User: The target is a late embryogenesis abundant protein from Planctomycetota, possibly just one domain of it.

Target sequence: MRFMTSILTLALGLAFVGCDDSIYDEQAEQVRDSAQQQAADIRDSADAVAENTRESAEQMADNLEQRYESAKPAVEDAAEEKADAIEAWGEEKADAVETAGENKADQVEVEGEETADALEEIDDESVE

Starting nanobody, numbered sequentially along the chain: EVQLVESGGGLVQAGGSLRLSCVASGITLENSDLAWYRQPPGNERDWVATIGNTFEIYADSVKGRFTVSRDNAKNTLYLQMNSLEPEDTATYYCWDNNAKIWGQGTLVTVSS

This is the structural model for those sequences.
Amino acid sequence: MRFMTSILTLALGLAFVGCDDSIYDEQAEQVRDSAQQQAADIRDSADAVAENTRESAEQMADNLEQRYESAKPAVEDAAEEKADAIEAWGEEKADAVETAGENKADQVEVEGEETADALEEIDDESVE
Amino acid sequence: EVQLVESGGGLVQAGGSLRLSCVASGITLENSDLAWYRQPPGNERDWVATIGNTFEIYADSVKGRFTVSRDNAKNTLYLQMNSLEPEDTATYYCWDNNAKIWGQGTLVTVSS
Repeated sequence: MRFMTSILTLALGLAFVGCDDSIYDEQAEQVRDSAQQQAADIRDSADAVAENTRESAEQMADNLEQRYESAKPAVEDAAEEKADAIEAWGEEKADAVETAGENKADQVEVEGEETADALEEIDDESVE
Repeated sequence: EVQLVESGGGLVQAGGSLRLSCVASGITLENSDLAWYRQPPGNERDWVATIGNTFEIYADSVKGRFTVSRDNAKNTLYLQMNSLEPEDTATYYCWDNNAKIWGQGTLVTVSS
């Protein structure tokens, strides 16, 4: 199910003009530009959240190692192994954030292109 | 002083719902990219959801069950959690990506 509410509302409001009118082609261009900007913003936000996720894991790993750095060797080695696992987990979760952002950005771009194509078809049909 | 304060956590049965709030003071949330994270007992903080001005994105594990939202007039970020599972048990934190600050966390416990 797709959500095109704002663009469809605008298109419906203009559908009653009824001529070969570049208004719909101009709106299509604006929709594409807006979707591309929104997709860029999503990707930038996902990248920042992924970096924060990675940094949070690194900080937790560092704190764990510091807590046990003066412990007996076996305990220190176990803490180091756990810290390495925490950092690997942080990388995996950062990748998941980036993937979620890319998927949403791709969805926004596709929906914007489909809306723009529909607006351009209105102009083509209104000539007749 | 600049801070984020989470609330709304508690004990809930599996299948139940909770709404978490994160109220900001000393900064405005409007136009910030904001996120919810959660830290299960004995584990690391894991990303849950992010909200910007025109978008929301979710971790796969919560998609369809959780909804992030904000009320700029109340300077508050929300997380609506539905169909809760024991695996959702964690301390939930809000994060303001622009200000680079964490809240103090609110504990959610989901019992089976």

Model: All structures and binding effects discussed here are computed estimates that no experiment has checked.

User: The first step is E56W/N97D. The binder's Glu56, in CDR2, grazes the target's Lys104, and its Asn97, in CDR3, grazes the target's Ala48. What happens?

Model: The pair is predicted to be very harmful, and the variant has no reliable bound structure. Losing an acid near a lysine could matter, as could adding one against an acidic target, but the effects cannot be separated.

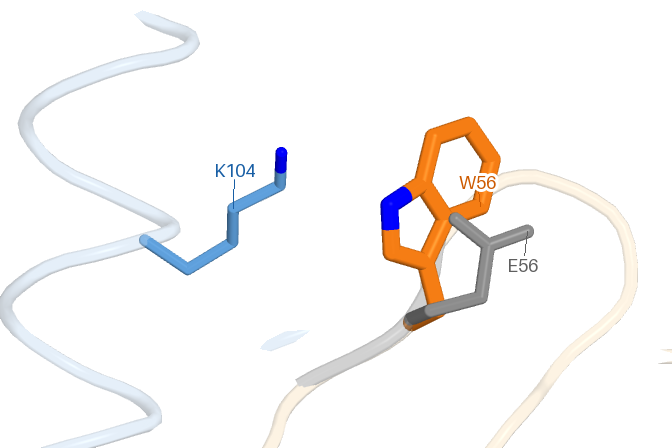
E56W near the target's Lys104, overlaid on the earlier pose, with the old side chain gray, the new one orange and target residues blue. Throughout, dashed lines are the polar contacts of just the one model drawn; some don't hold up in repeat predictions, and the text doesn't count them.

User: Next is I57A. The binder's Ile57, in CDR2, rests against the target's Ala46 and Lys104.

Model: This change is expected to reduce affinity sharply, leaving the binding position uncertain. Alanine is probably too short to fill the space between the target's alanine and the hydrocarbon stem of its lysine.

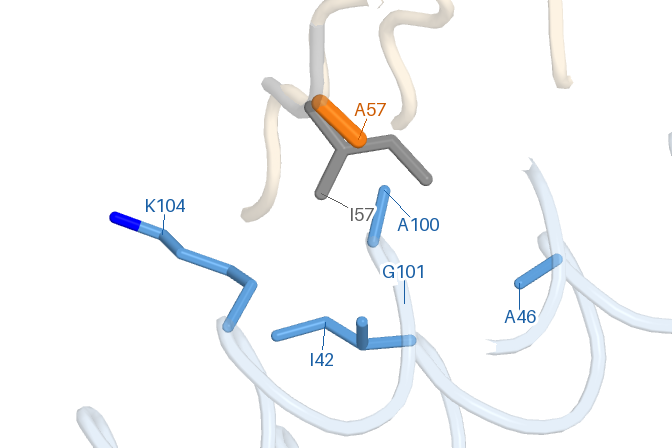
I57A overlaid on the earlier pose, with the target's Ile42, Ala46, Ala100, Gly101 and Lys104.

User: What about T50F? The binder's Thr50, also in CDR2, lies against the target's Val49.

Model: It is predicted to diminish binding, and no dependable pose emerges. Phenylalanine suits a valine chemically, so the difficulty may be fitting a large ring among the binder residues that surround it in this design.

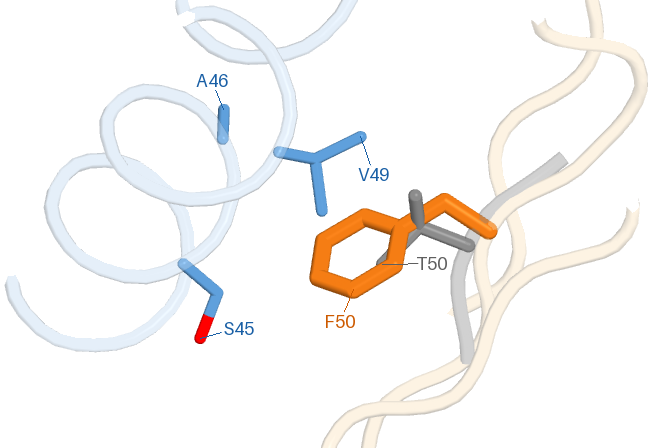
T50F with the target's Ser45, Ala46 and Val49.

User: In CDR3, the binder's Trp95 leans on the target's Asn52. How does W95L fare?

Model: Leucine is predicted to be very harmful here, and the model cannot place the binder with confidence. It remains hydrophobic but lacks the broad, flat ring that probably covers the asparagine's amide.

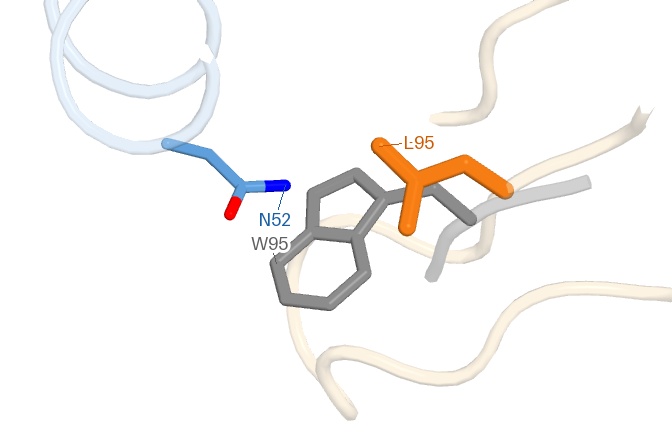
W95L with the target's Asn52.

User: The binder's Thr54, in CDR2, touches the target's Gln38 and hydrogen-bonds to it through the backbone. What does T54Q do?

Model: It is expected to reduce affinity greatly, with no trustworthy complex to inspect. A backbone bond could in principle survive the swap, so the short, branched threonine may matter for the shape of this loop.

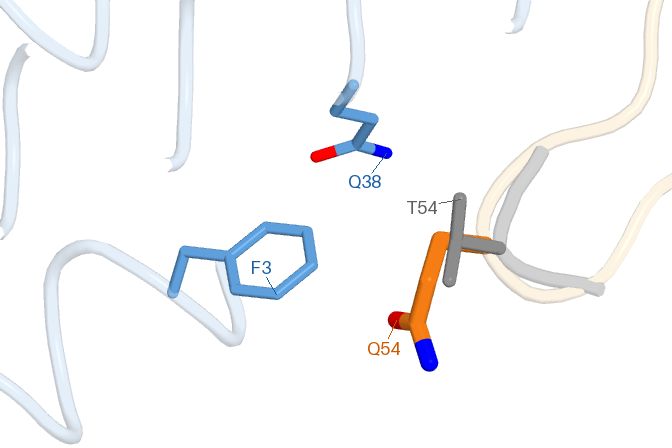
T54Q with the target's Phe3 and Gln38.

User: And T54L, replacing that same threonine beside the target's Gln38?

Model: This too is predicted to diminish binding severely, and the pose is unresolved. Polar and nonpolar replacements both fare poorly, which suggests that threonine's compact shape or its hydroxyl suits the starting design.

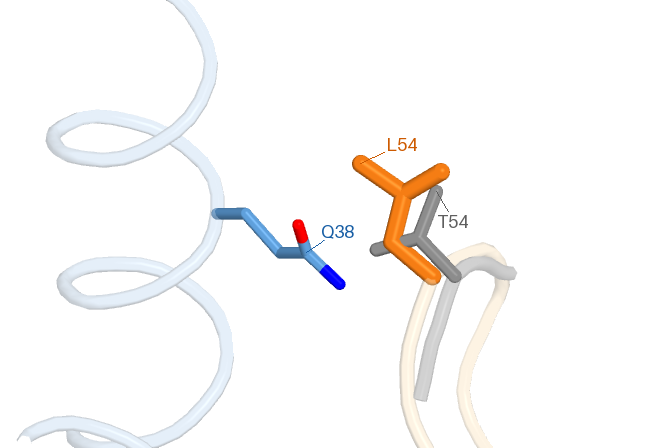
T54L overlaid on the earlier pose, with the target's Gln38.

User: Now I57L/W95F. The binder's Ile57 meets the target's Ala46 and Lys104, while its Trp95 meets the target's Asn52.

Model: Together they are predicted to be very harmful, yielding no convincing arrangement. Both swaps are conservative, but leucine branches differently and phenylalanine offers a smaller ring with no hydrogen-bond donor. Either could be responsible.

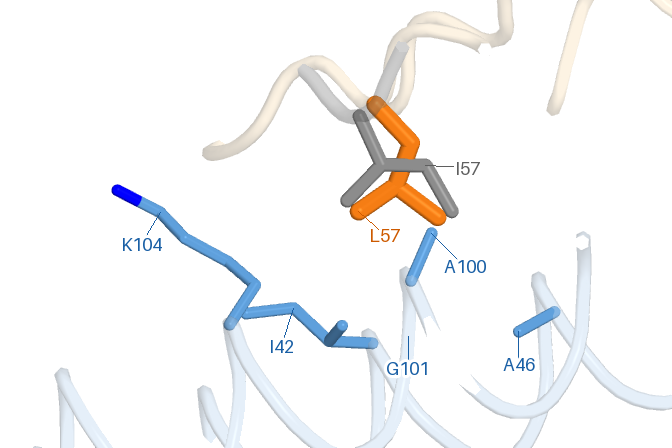
I57L with the target's Ile42, Ala46, Ala100, Gly101 and Lys104.

User: What if W95N replaces the binder's tryptophan against the target's Asn52?

Model: Affinity is expected to be greatly reduced, and the binder finds no clear placement. Two asparagines can hydrogen-bond, but that possibility apparently does not make up for the lost ring surface.

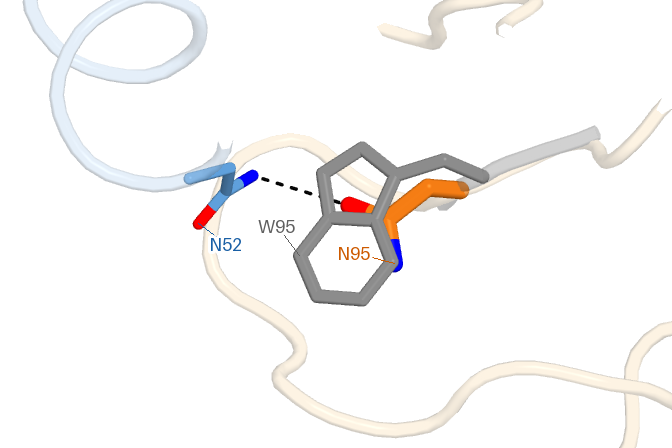
W95N with the target's Asn52.

User: W95H/N97M alters two CDR3 residues: Trp95, on the target's Asn52, and Asn97, in faint contact with the target's Ala48.

Model: The combination is predicted to diminish binding strongly, again without a reliable pose. Histidine's smaller ring fits the pattern of poor tryptophan substitutes, although the methionine may contribute too.

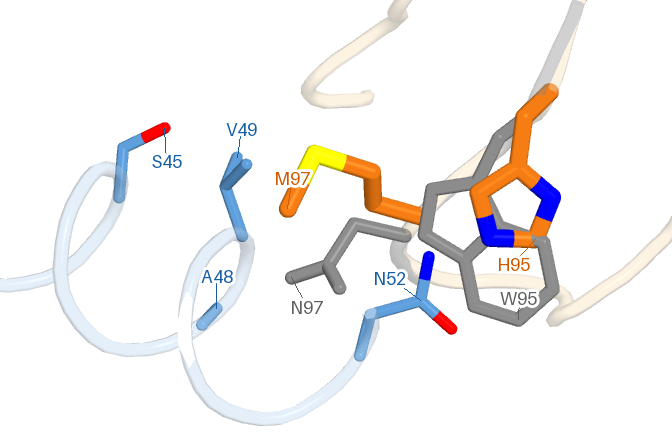
W95H/N97M with the target's Ser45, Ala48, Val49 and Asn52.

User: The binder's Lys100, in CDR3, has no consistent contact with the target. What comes of K100N?

Model: It is predicted to be helpful, and this becomes the best design so far. The new Asn100 only brushes the target's Asn52, but the binder's Trp95 now also reaches the target's Val49. The benefit may be indirect, with a shorter, neutral residue letting the loop seat its tryptophan better.

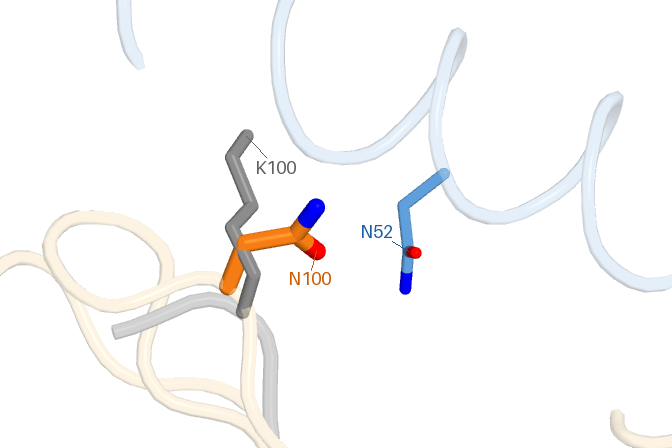
K100N with the target's Asn52.

User: With K100N carried forward, T50F comes up again, replacing the binder's threonine against the target's Val49.

Model: Here it is predicted to be very harmful, and the bound structure is uncertain. The CDR3 change evidently does not help the binder accommodate the ring.

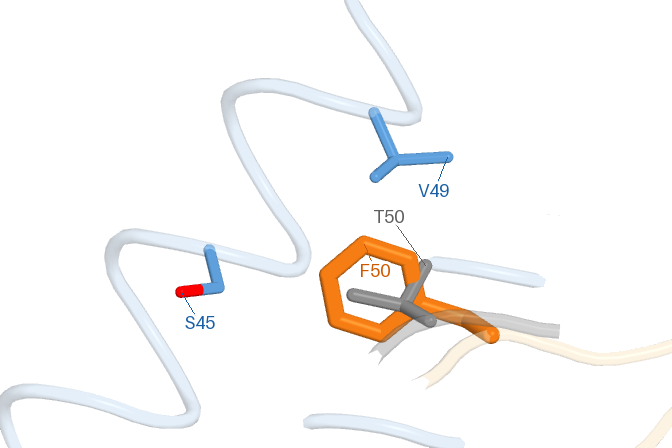
T50F with the target's Ser45 and Val49.

User: How about T50F/F55W? Besides the binder's Thr50 on the target's Val49, this replaces its CDR2 residue Phe55, which lies along the target's Asp41, Ile42 and Ser45.

Model: The pair is expected to reduce affinity substantially, and no credible pose results. T50F alone already does so in this design, so this step says little about the tryptophan.

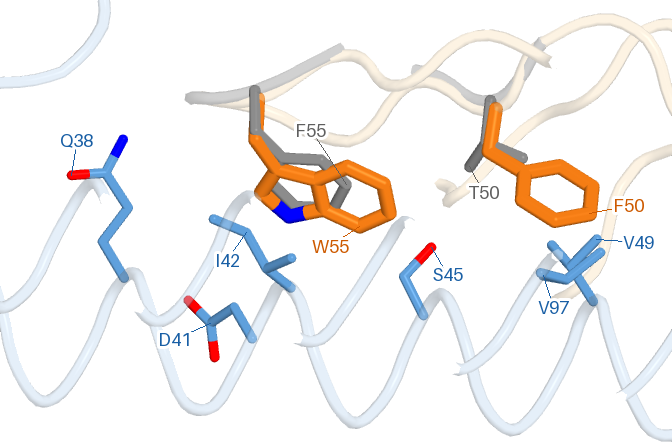
T50F/F55W overlaid on the earlier pose, with the target's Gln38, Asp41, Ile42, Ser45, Val49 and Val97.

User: Then take F55W alone, replacing the binder's ring on the target's Asp41, Ile42 and Ser45.

Model: Binding is predicted to diminish greatly. Trp55 keeps the target's Ile42 and Ser45 but loses Asp41. The binder's framework Tyr37 also stops pressing against the target's Thr53, and its Thr54 against the target's Gln38. The larger ring may nudge this design out of register, loosening contacts well away from the change.

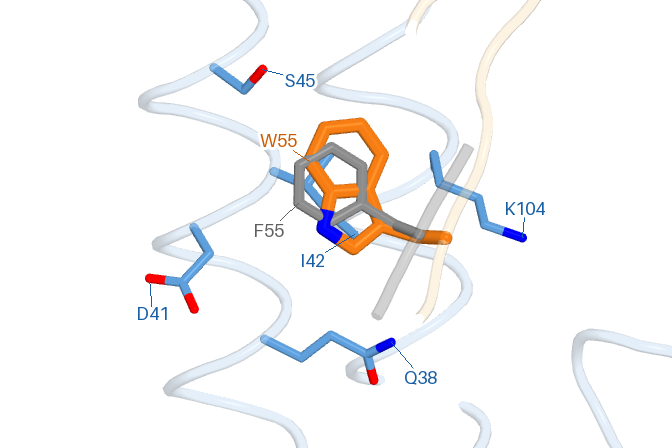
F55W with the target's Gln38, Asp41, Ile42, Ser45 and Lys104.

User: What does N97I do? The binder's Asn97 makes only glancing contact with the target's Ala48.

Model: It is predicted to be very harmful, with no settled binding position. So light a contact does not explain the result. Asparagine may support the CDR3 conformation, which would also fit the poor results when aspartate or methionine appears here alongside other changes.

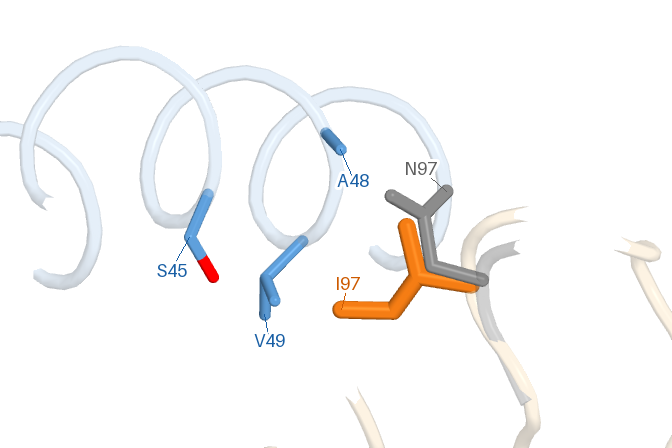
N97I overlaid on the earlier pose, with the target's Ser45, Ala48 and Val49.

User: Next is A35D/T54L. The binder's Ala35, in CDR1, just reaches the target's Val49, and its Thr54 touches and hydrogen-bonds to the target's Gln38.

Model: These changes are expected to reduce affinity drastically, and the complex cannot be modeled confidently. Burying a charge beside valine is usually costly, but T54L alone is already damaging in the starting design, so the aspartate's share is unknown.

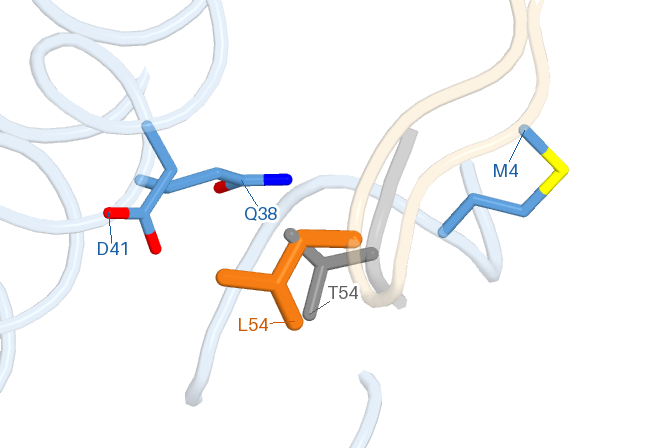
T54L overlaid on the earlier pose, with the target's Met4, Gln38 and Asp41.

User: The binder's Asp33, in CDR1, hydrogen-bonds to the target's Ser45. What about D33V?

Model: It is predicted to boost binding greatly, giving a new best design so far. Val33 gives up the hydrogen bond and nestles against Ser45 instead. The binder's Ile57 gains contact with the target's Gly101 and its Trp95 forms a hydrogen bond to the target's Asn52, while its Phe55 leaves the target's Asp41. Stripping water from an aspartate on this largely nonpolar face probably costs more than the bond repays.

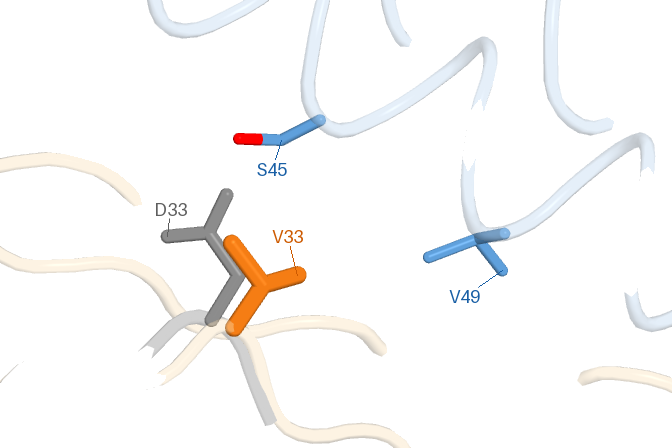
D33V with the target's Ser45 and Val49.

User: With D33V and K100N both in place, how does F55W fare? The binder's Phe55 now sits on the target's Ile42 and Ser45.

Model: This time it is predicted to be harmless, with no real gain, so phenylalanine stays. Trp55 touches the same residues. The binder's Thr54 again loses its packing against the target's Gln38, but its Tyr37 keeps its contacts. The design with Val33 may be seated firmly enough to tolerate the larger ring.

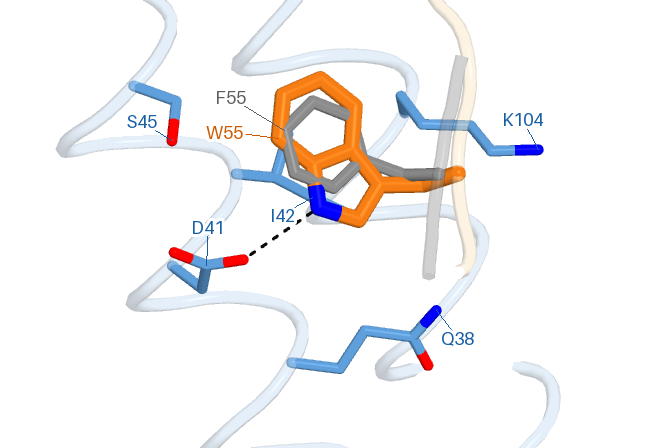
F55W with the target's Gln38, Asp41, Ile42, Ser45 and Lys104.

User: And T50F/N53K, both in CDR2? The binder's Thr50 rests on the target's Val49, and its Asn53 has no lasting target contact.

Model: The pair is expected to enhance affinity, and both changes are kept. Phe50 spreads across the target's Ser45, Ala46, Val49 and Val97, while Lys53 makes no stable contact. The binder's framework Trp47 shifts from the target's Val49 to Ala96, and its Tyr37 adds a hydrogen bond to the backbone of the target's Thr53. The binder's Thr54 loses its backbone bond to the target's Gln38, and its Ile57 leaves the target's Gly101.

The ring appears to fill a hydrophobic groove between helices. Its earlier poor results all come with Asp33 present, so Val33 may make it a better fit. However, the lysine could also help through long-range attraction to this acidic target, and neither change is tested alone in this design.

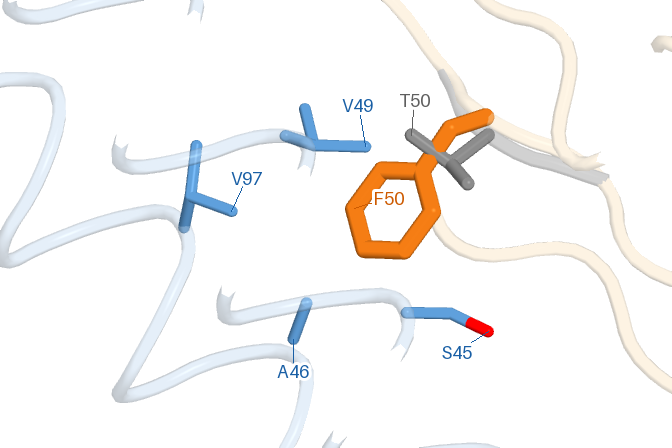
T50F with the target's Ser45, Ala46, Val49 and Val97.

User: Which design is best overall?

Model: The one carrying D33V/T50F/N53K/K100N. It is expected to have much higher affinity than the start, and its interface is modeled with confidence.

Its sequence is: EVQLVESGGGLVQAGGSLRLSCVASGITLENSVLAWYRQPPGNERDWVAFIGKTFEIYADSVKGRFTVSRDNAKNTLYLQMNSLEPEDTATYYCWDNNANIWGQGTLVTVSS

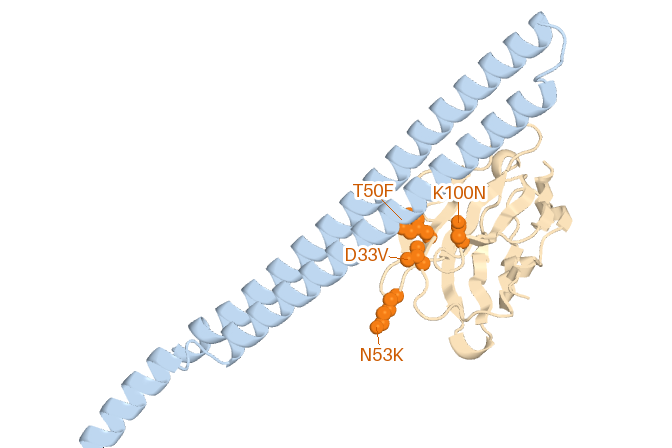
The whole final complex, with the target pale blue, the binder pale orange and side chains that differ from the start shown as orange spheres.

User: What does this target want from a binder?

Model: The predictions favor nonpolar side chains fitted along its helices. On the binder, that means a small hydrophobic Val33 against the target's Ser45, an aromatic Phe55 over its Ile42 and Ser45, and a branched Ile57 against its Ala100 and Lys104. Phe50 covers the patch around the target's Val49 and Val97, though it is favored only alongside Val33 and Lys53. The binder's Trp95 supplies a broad ring and a hydrogen bond at the target's Asn52, and also covers Val49. Asparagine is preferred to lysine at binder position 100.

The framework carries much of the modeled interface too, although no step tests it. The binder's Tyr37 hydrogen-bonds to the target's Asn52 and Thr53, its Trp47 covers the target's Ala96 and Val97, and its Trp102 adjoins the target's Asn52. The binder's Glu44 lies against the target's Met60, Ile86 and Trp89, and its Asp46 forms a salt bridge with the target's Lys93.

The predictions argue against an acid at binder position 33, against shrinking its Trp95 or Ile57, and against isoleucine in place of its Asn97. They also disfavor glutamine or leucine for its Thr54, at least in the earlier designs. Extra bulk at binder positions 50 and 55 calls for care, because its predicted effect depends on the rest of the design.